# Fitting a nanobody to a FeoA domain

A binder for this site on a bacterial FeoA domain protein has a mixed surface to deal with. An exposed phenylalanine, a proline and methionines offer greasy patches, yet hydroxyl groups, lysines and open stretches of backbone lie close by. How do you cover the first without stranding the second away from water?

The target's sequence: MPLTFAATGEVNTIKAVRGRNETVRFLESMGFVEGAAITVVSKLAGNLIVNVKDARVALNKDLASKIMI

The starting nanobody: QVQLQESGGGLVQAGGSLRLSCAASEHTYGIFQMGWFRQAPGKEREFVAAIVVSDGDTYYADSVKGRFTISRDNAKRTQYLQMSSLKPEDTAVYYCAALYWDPSNPNSPGKIYWGQGTQVTVSS

The predicted pose of the binder on its target:
Amino acid sequence: MPLTFAATGEVNTIKAVRGRNETVRFLESMGFVEGAAITVVSKLAGNLIVNVKDARVALNKDLASKIMI
Amino acid sequence: QVQLQESGGGLVQAGGSLRLSCAASEHTYGIFQMGWFRQAPGKEREFVAAIVVSDGDTYYADSVKGRFTISRDNAKRTQYLQMSSLKPEDTAVYYCAALYWDPSNPNSPGKIYWGQGTQVTVSS
Repeated sequence: MPLTFAATGEVNTIKAVRGRNETVRFLESMGFVEGAAITVVSKLAGNLIVNVKDARVALNKDLASKIMI
Repeated sequence: QVQLQESGGGLVQAGGSLRLSCAASEHTYGIFQMGWFRQAPGKEREFVAAIVVSDGDTYYADSVKGRFTISRDNAKRTQYLQMSSLKPEDTAVYYCAALYWDPSNPNSPGKIYWGQGTQVTVSS
């Protein structure tokens, strides 16, 4: 399931990151890797605010849609 | 308010095909992503497929890859789920979903709108 469909406040586990190689490397460099826990905090202004590895990160919806949970 | 109406469900034999449709009522310019979910009796609702409206990128659950195809006709505000090689395990109520952000109010949260569901039954 794309991360964009996740319920806020629910802890999920990343299964895969999809997209072009550059996009995958960028997301993985920020901690979005298979097996990592991720929680969507809010969905505002076309962004997902997420917690990953104890960091709060803002992702635009296009990038967030490439993260599978 | 985004209202979604599914159609195309029914009874089909194993190995058969069905095409589901989901039409949006109006004002779909805030829809970022459309999806299909399904729920079998006694199970949680599970993801089936999704399509990003702007670029047409598609995503599938592993259980349906190679058998199901999601597509969208933006002019008709309609998405389709073409189901092929159907199995009894695909028996469920299928729900259309829309992920919407109000472009006129960036502080309002993104919302998921759901259809009423359409029954798909696959007999052996």

Residues are numbered sequentially along each chain, with no antibody scheme. Every structure here comes from a model, and every effect on binding is predicted from those structures rather than measured. Each step makes one or more replacements in the nanobody and is compared with the parent sequence, meaning the best design so far.

## Around the target's N-terminus

Does L99->Q cost us anything in predicted binding? Yes, a great deal. In CDR3, L99 rests against the target's T4 and F5. Glutamine keeps both contacts and adds hydrogen bonds to T4, but the binder's F32 and W101 lose some of their packing. The new bonds may not repay the cost of tucking an amide beside an aromatic ring. Leucine stays.

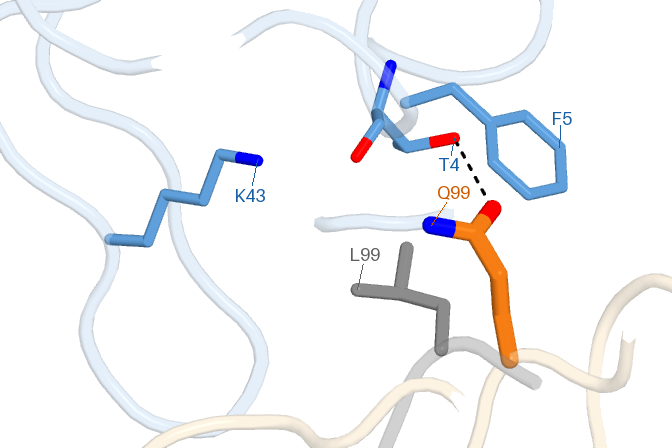
L99->Q beside the target's T4 and F5, with the old side chain gray, the new one orange and target residues blue. Dashes in these pictures mark polar contacts in a single prediction; only those that persist from model to model count as bonds in the text.

With A50->F, is modelled binding tightened or loosened? Loosened, by the look of it. A50 in CDR2 touches the target's P2. Phenylalanine reaches M68 as well, but the binder's Y59 loses its own contact with P2, suggesting that the ring crowds a neighbor. We keep alanine.

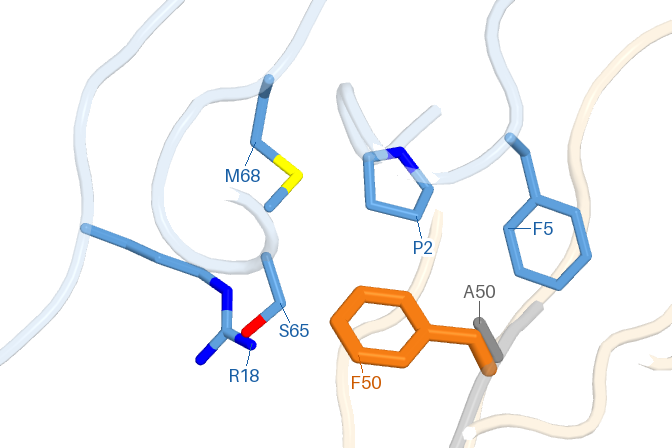
A50->F with the target's P2, F5 and M68.

## CDR3 and the target's strands

What is the verdict on W101->S + I112->Y: a help, a hindrance, or neither? A major predicted hindrance. In the parent sequence, W101 spreads over the target's G46, L48 and K61, while I112 meets F5. With the pair changed, the model cannot place the nanobody reliably. Losing the broad indole ring is a plausible cause, though tyrosine could also fit poorly. Both are dropped.

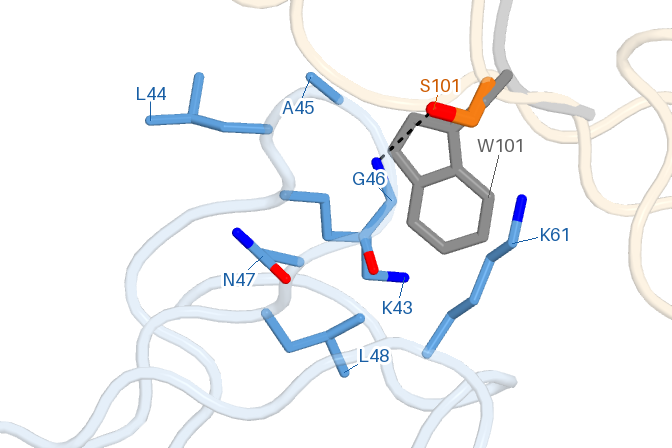
W101->S near the target's G46, L48 and K61.

Which label suits G110->I: beneficial, detrimental, or neutral? Beneficial, the model says. G110 makes a backbone hydrogen bond with the target's K43. Isoleucine preserves it and adds side-chain packing against K43 and G46, probably filling space that glycine leaves empty. Elsewhere, the binder's P109 meets the target's L44 and its D55 pairs with K66, although F32 and W101 give up some contacts. This becomes the parent sequence.

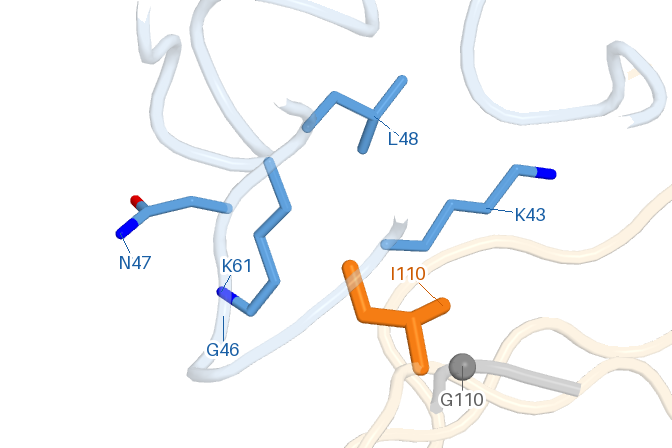
G110->I beside the target's K43 and G46.

## The surfaces facing T4, F5 and K43

With Q33->A in place, would the binder be expected to hold on more firmly? No, far less firmly. Q33 in CDR1 hydrogen-bonds to the target's T4 and lies against F5. Alanine still touches F5, as the binder's A50 now does too, but cannot serve the threonine. That lost polar partnership is the likely cost, and glutamine stays.

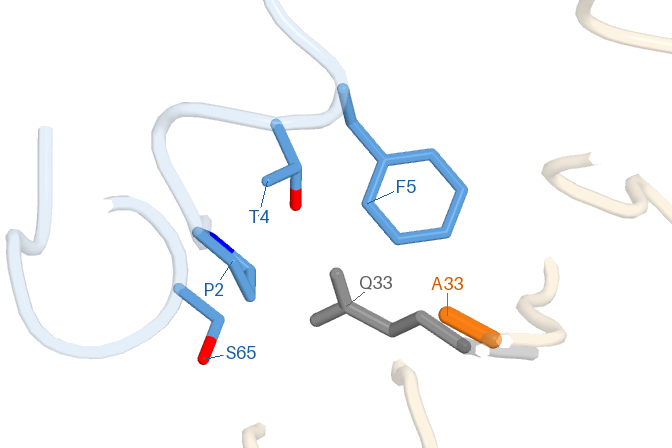
Q33->A with the target's T4 and F5.

Is there a predicted price for L99->I + I110->F? Yes, binding weakens. I99 meets the target's T4 and F5 much as leucine does. F110 keeps the backbone bond and extends its reach to the target's N47, L48 and K61, while the binder's Y59 loses P2 and its P109 loses L44. Touching more residues need not mean a better fit, but either replacement could be responsible. Neither is kept.

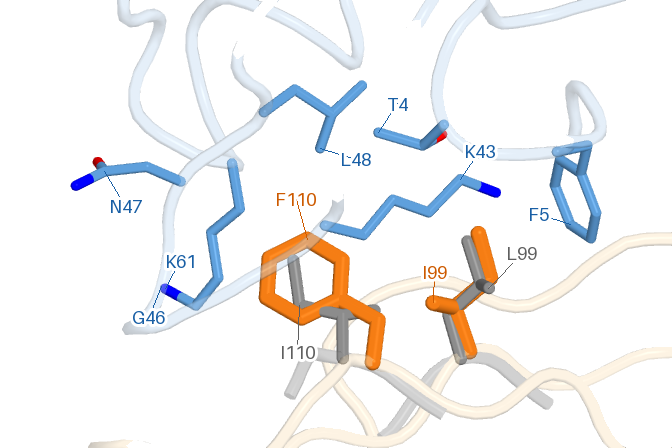
L99->I + I110->F with the target's T4, F5, K43, G46 and L48.

Does Q33->A + N107->Y tighten or loosen the modelled grip? It loosens it sharply. The hydrogen bond to the target's T4 disappears again, and CDR3 position 107 only grazes the target's L44 and A45 with either side chain. Since Q33->A is damaging alone, it probably explains the result. The parent sequence stands.

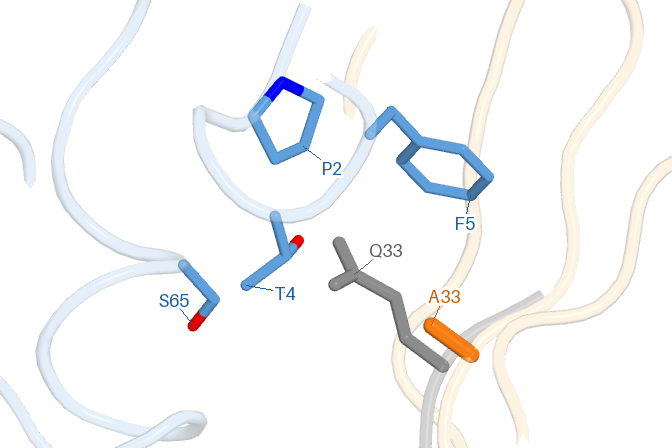
Q33->A among the target's P2, T4, F5 and S65.

Is L99->A + I112->T a help, a hindrance, or neither? A predicted help. Both smaller side chains still touch the target's F5, though position 99 lets go of T4. The binder's F32 now meets T4, and its Q33 gains packing and a hydrogen bond to the backbone of the target's S65. Trimming CDR3 may let CDR1 settle closer. We cannot divide the credit, and both replacements go forward.

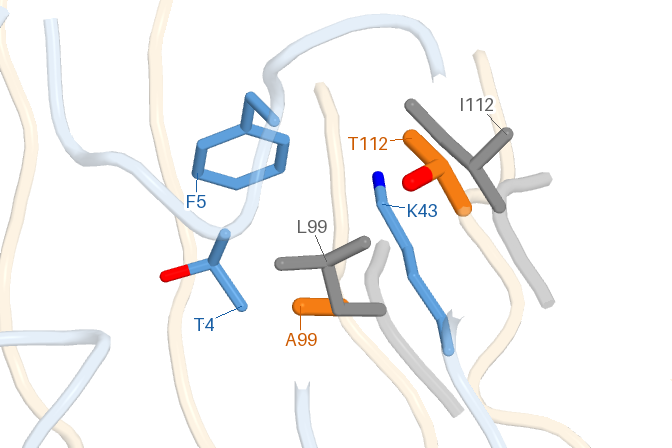
L99->A + I112->T around the target's T4 and F5.

## CDR1 and its neighbors

Would you call F32->H + A99->L beneficial, detrimental, or neutral? Detrimental, in the prediction. F32 spans the target's T4 and K61, whereas histidine keeps only K61. Leucine regains T4, and the binder's Q33 loses its hold on the target's S65. This fits the idea that bulk at 99 keeps CDR1 away, although histidine may contribute. The pair is discarded.

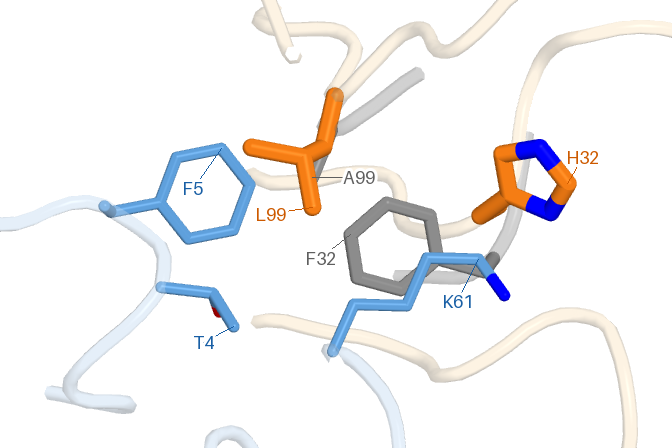
F32->H + A99->L with the target's T4, F5 and K61.

Would Q33->F + V52->D give a firmer computed hold? No, a weaker one. In CDR2, V52 only brushes the target's S65 and K66, and aspartate forms a salt bridge with that lysine. Phenylalanine at 33 covers the target's P2, T4, F5 and S65 but gives up glutamine's hydrogen bonds. That loss may outweigh the new charge pairing, and we keep neither replacement.

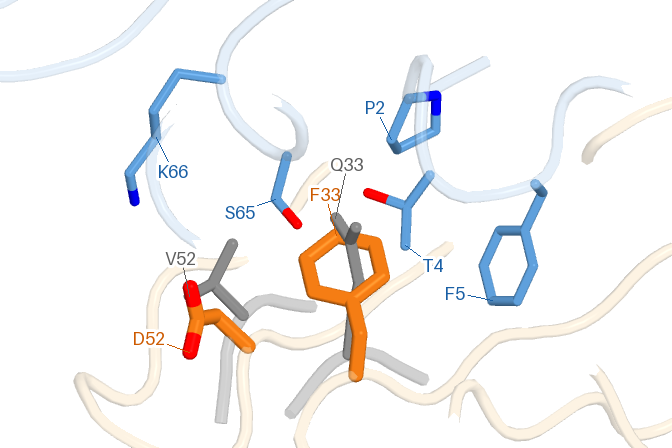
Q33->F + V52->D with the target's T4, F5, S65 and K66.

Do we lose any predicted binding with A97->V + P106->V? No, binding holds about level. At the base of CDR3, position 97 touches the target's F5 as either alanine or valine. Position 106 only skims the target's A45 and G46, before and after. With so little changed, the parent sequence remains.

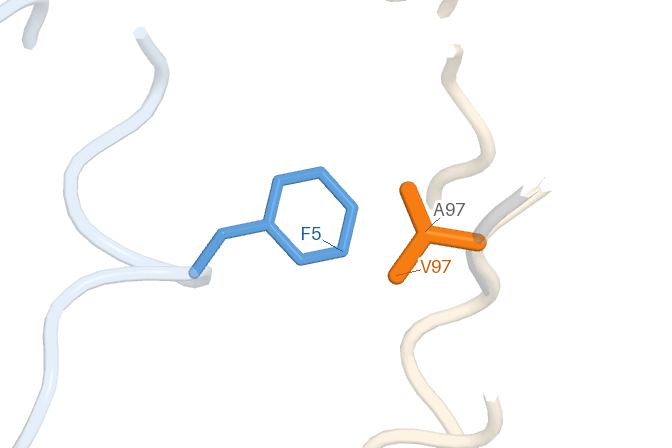
A97->V beside the target's F5.

## The K66 side and the length of CDR3

With V52->D + N105->R, does the modelled interface tighten or loosen? It appears to tighten. D52 again pairs with the target's K66, this time with Q33 intact, and the binder's Y59 gains a hydrogen bond to the same lysine. CDR3 position 105 has no lasting contact in either form. The salt bridge is the more visible explanation, but an indirect effect of arginine remains possible. Both join the parent sequence.

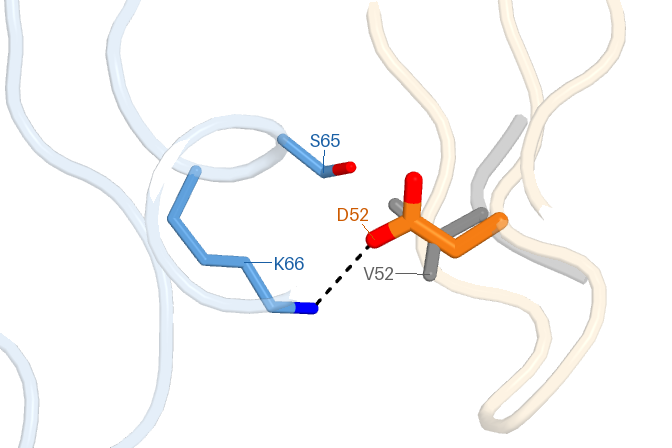
V52->D near the target's S65 and K66.

How should we judge R105->N + I110->G: help, hindrance, or neither? A large hindrance, as computed. Position 105 still makes no steady contact. Glycine keeps the backbone bond to the target's K43 but surrenders isoleucine's packing on K43, G46 and N47. The backbone bond to the target's A45 shifts from the binder's S108 to P106, and Q33 loses S65. The result agrees with the earlier gain from isoleucine alone, and both reversions are dropped.

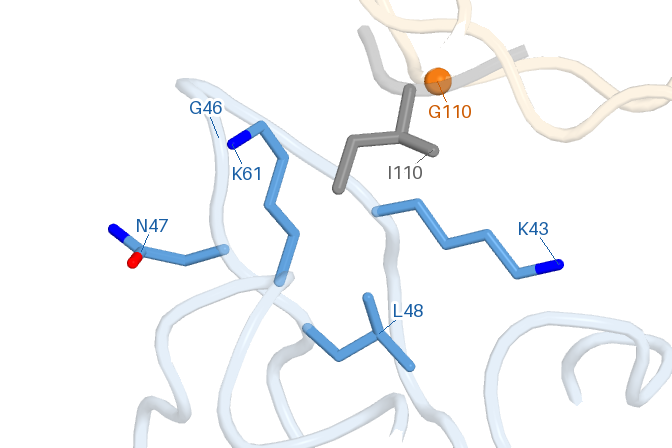
I110->G with the target's K43, G46 and N47.

Is A97->M best described as beneficial, detrimental, or neutral? Strongly detrimental, by prediction. Methionine still touches the target's F5, but that ring now meets the binder's F47 and A50 and leaves A99, while Q33 loses the target's S65. Valine seems to fit here, so the longer side chain probably shifts how the target sits. Alanine stays.

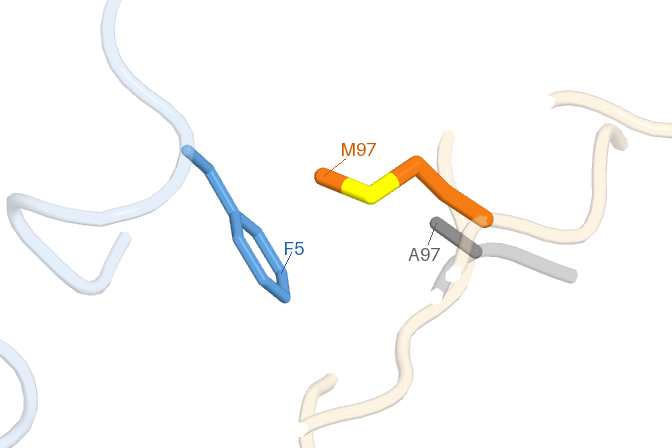
A97->M against the target's F5.

If we make A50->W + D52->Y, is the binder expected to cling more firmly? No, much less firmly. Tryptophan adds the target's M68 to the P2 contact, as phenylalanine does at this position. Tyrosine lies along the target's D62, S65 and K66 and hydrogen-bonds to D62, but the salt bridge from position 52 goes, along with the binder's Y59 bond to K66. Crowding and lost charge pairing may both matter. Neither replacement survives.

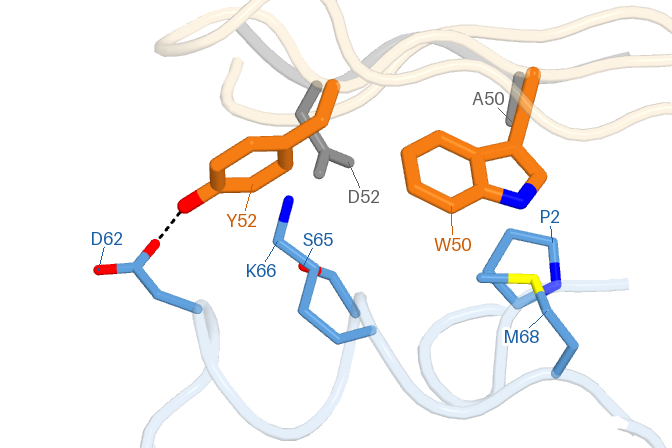
A50->W + D52->Y with the target's P2, D62, K66 and M68.

## Where CDR1 and CDR3 meet the target

Does Q33->E + A99->P come at a cost in modelled binding? Yes, a heavy one. Glutamate keeps the hydrogen bond to the target's T4 but loses the one to the S65 backbone, perhaps because it lacks glutamine's amide donor. Proline still touches the target's F5, though it removes a backbone NH and may distort CDR3, where T112 loses F5. We cannot separate these effects, and the pair is set aside.

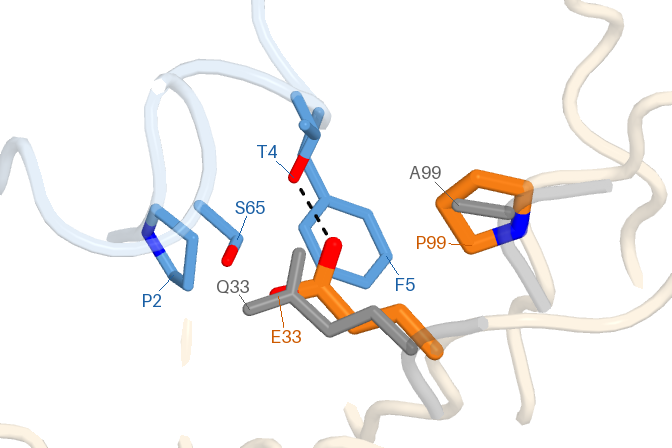
Q33->E + A99->P with the target's T4, F5 and S65.

Is predicted binding tighter or looser after A99->L + I110->G? Much looser, it seems. Leucine returns to the target's T4, and glycine abandons the packing around K43. The binder's W101 picks up K43 and L48, but its Q33 loses S65 and its D55 loses K66. Each reversion undoes part of what earlier steps gained, so both may contribute. The parent sequence is unchanged.

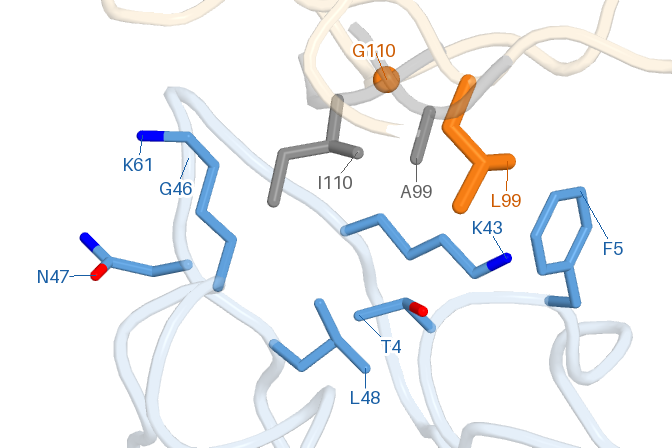
A99->L + I110->G with the target's T4, F5, K43 and G46.

And the verdict on F32->D + A97->P: help, hindrance, or neither? A severe predicted hindrance. F32 normally covers the target's T4 and K61, and A97 touches F5. With both replaced, no dependable bound arrangement emerges, so there are no new contacts to read. Swapping a ring for a charge or putting proline at the foot of CDR3 could each be disruptive. Both are rejected.

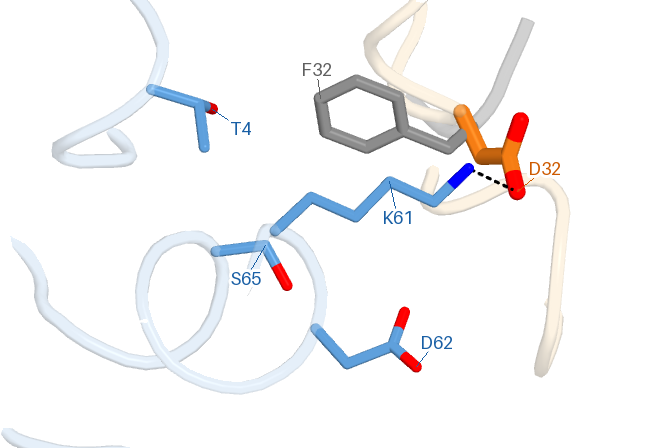
F32->D near the target's T4, K61, D62 and S65.

Does P109->L count as beneficial, detrimental, or neutral? Neutral, as far as the model can tell. Proline and leucine both lean on the target's L44, suggesting that either nonpolar side chain can do this CDR3 job. Proline is retained.

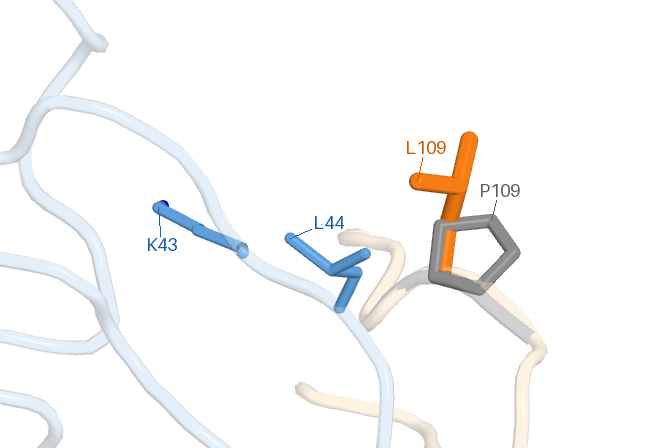
P109->L beside the target's K43 and L44.

## What this target wants

The best design carries V52->D + L99->A + N105->R + I110->G's reverse, G110->I, together with I112->T. It is predicted to bind far better than the starting nanobody, with a confidently modelled interface.

Its sequence: QVQLQESGGGLVQAGGSLRLSCAASEHTYGIFQMGWFRQAPGKEREFVAAIDVSDGDTYYADSVKGRFTISRDNAKRTQYLQMSSLKPEDTAVYYCAAAYWDPSRPNSPIKTYWGQGTQVTVSS

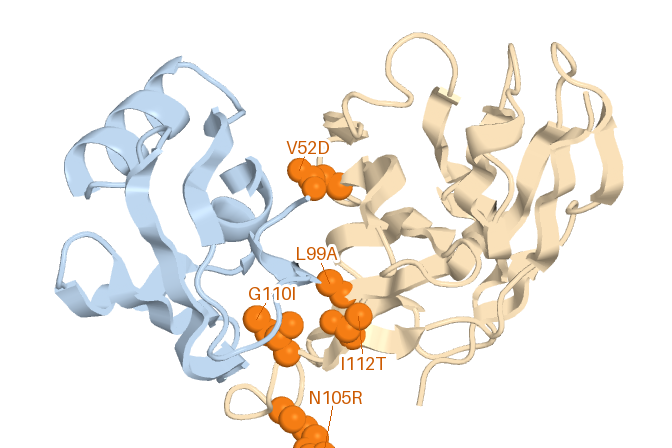
The final complex, with the target pale blue, the binder pale orange and side chains that differ from the start shown as orange spheres.

Around the target's P2, T4 and F5, the predictions favor a close fit from modest side chains. The binder's framework F37 and F47 cover the N-terminus, with alanine at 50, alanine or valine at 97, and A99 paired with T112. Glutamine at 33 supplies hydrogen bonds to the target's T4 and S65, and no tested design that replaces it does as well.

Along the target's K43 to N47, they favor backbone hydrogen bonds from the binder's S108 and I110, backed by isoleucine's nonpolar packing. Position 109 accepts proline or leucine. The aromatics F32 and W101 flank the target's K61 and look worth keeping, though they are only ever changed alongside other residues. The target's K66 suits acidic partners, here D52, D55 and D57, supported by Y59.

The predictions argue against large rings at binder position 50, a long side chain at 97, glutamine at 99 and glycine at 110. Above all, they favor added bulk or polar bonds only where Q33 and the neighboring contacts can stay in place.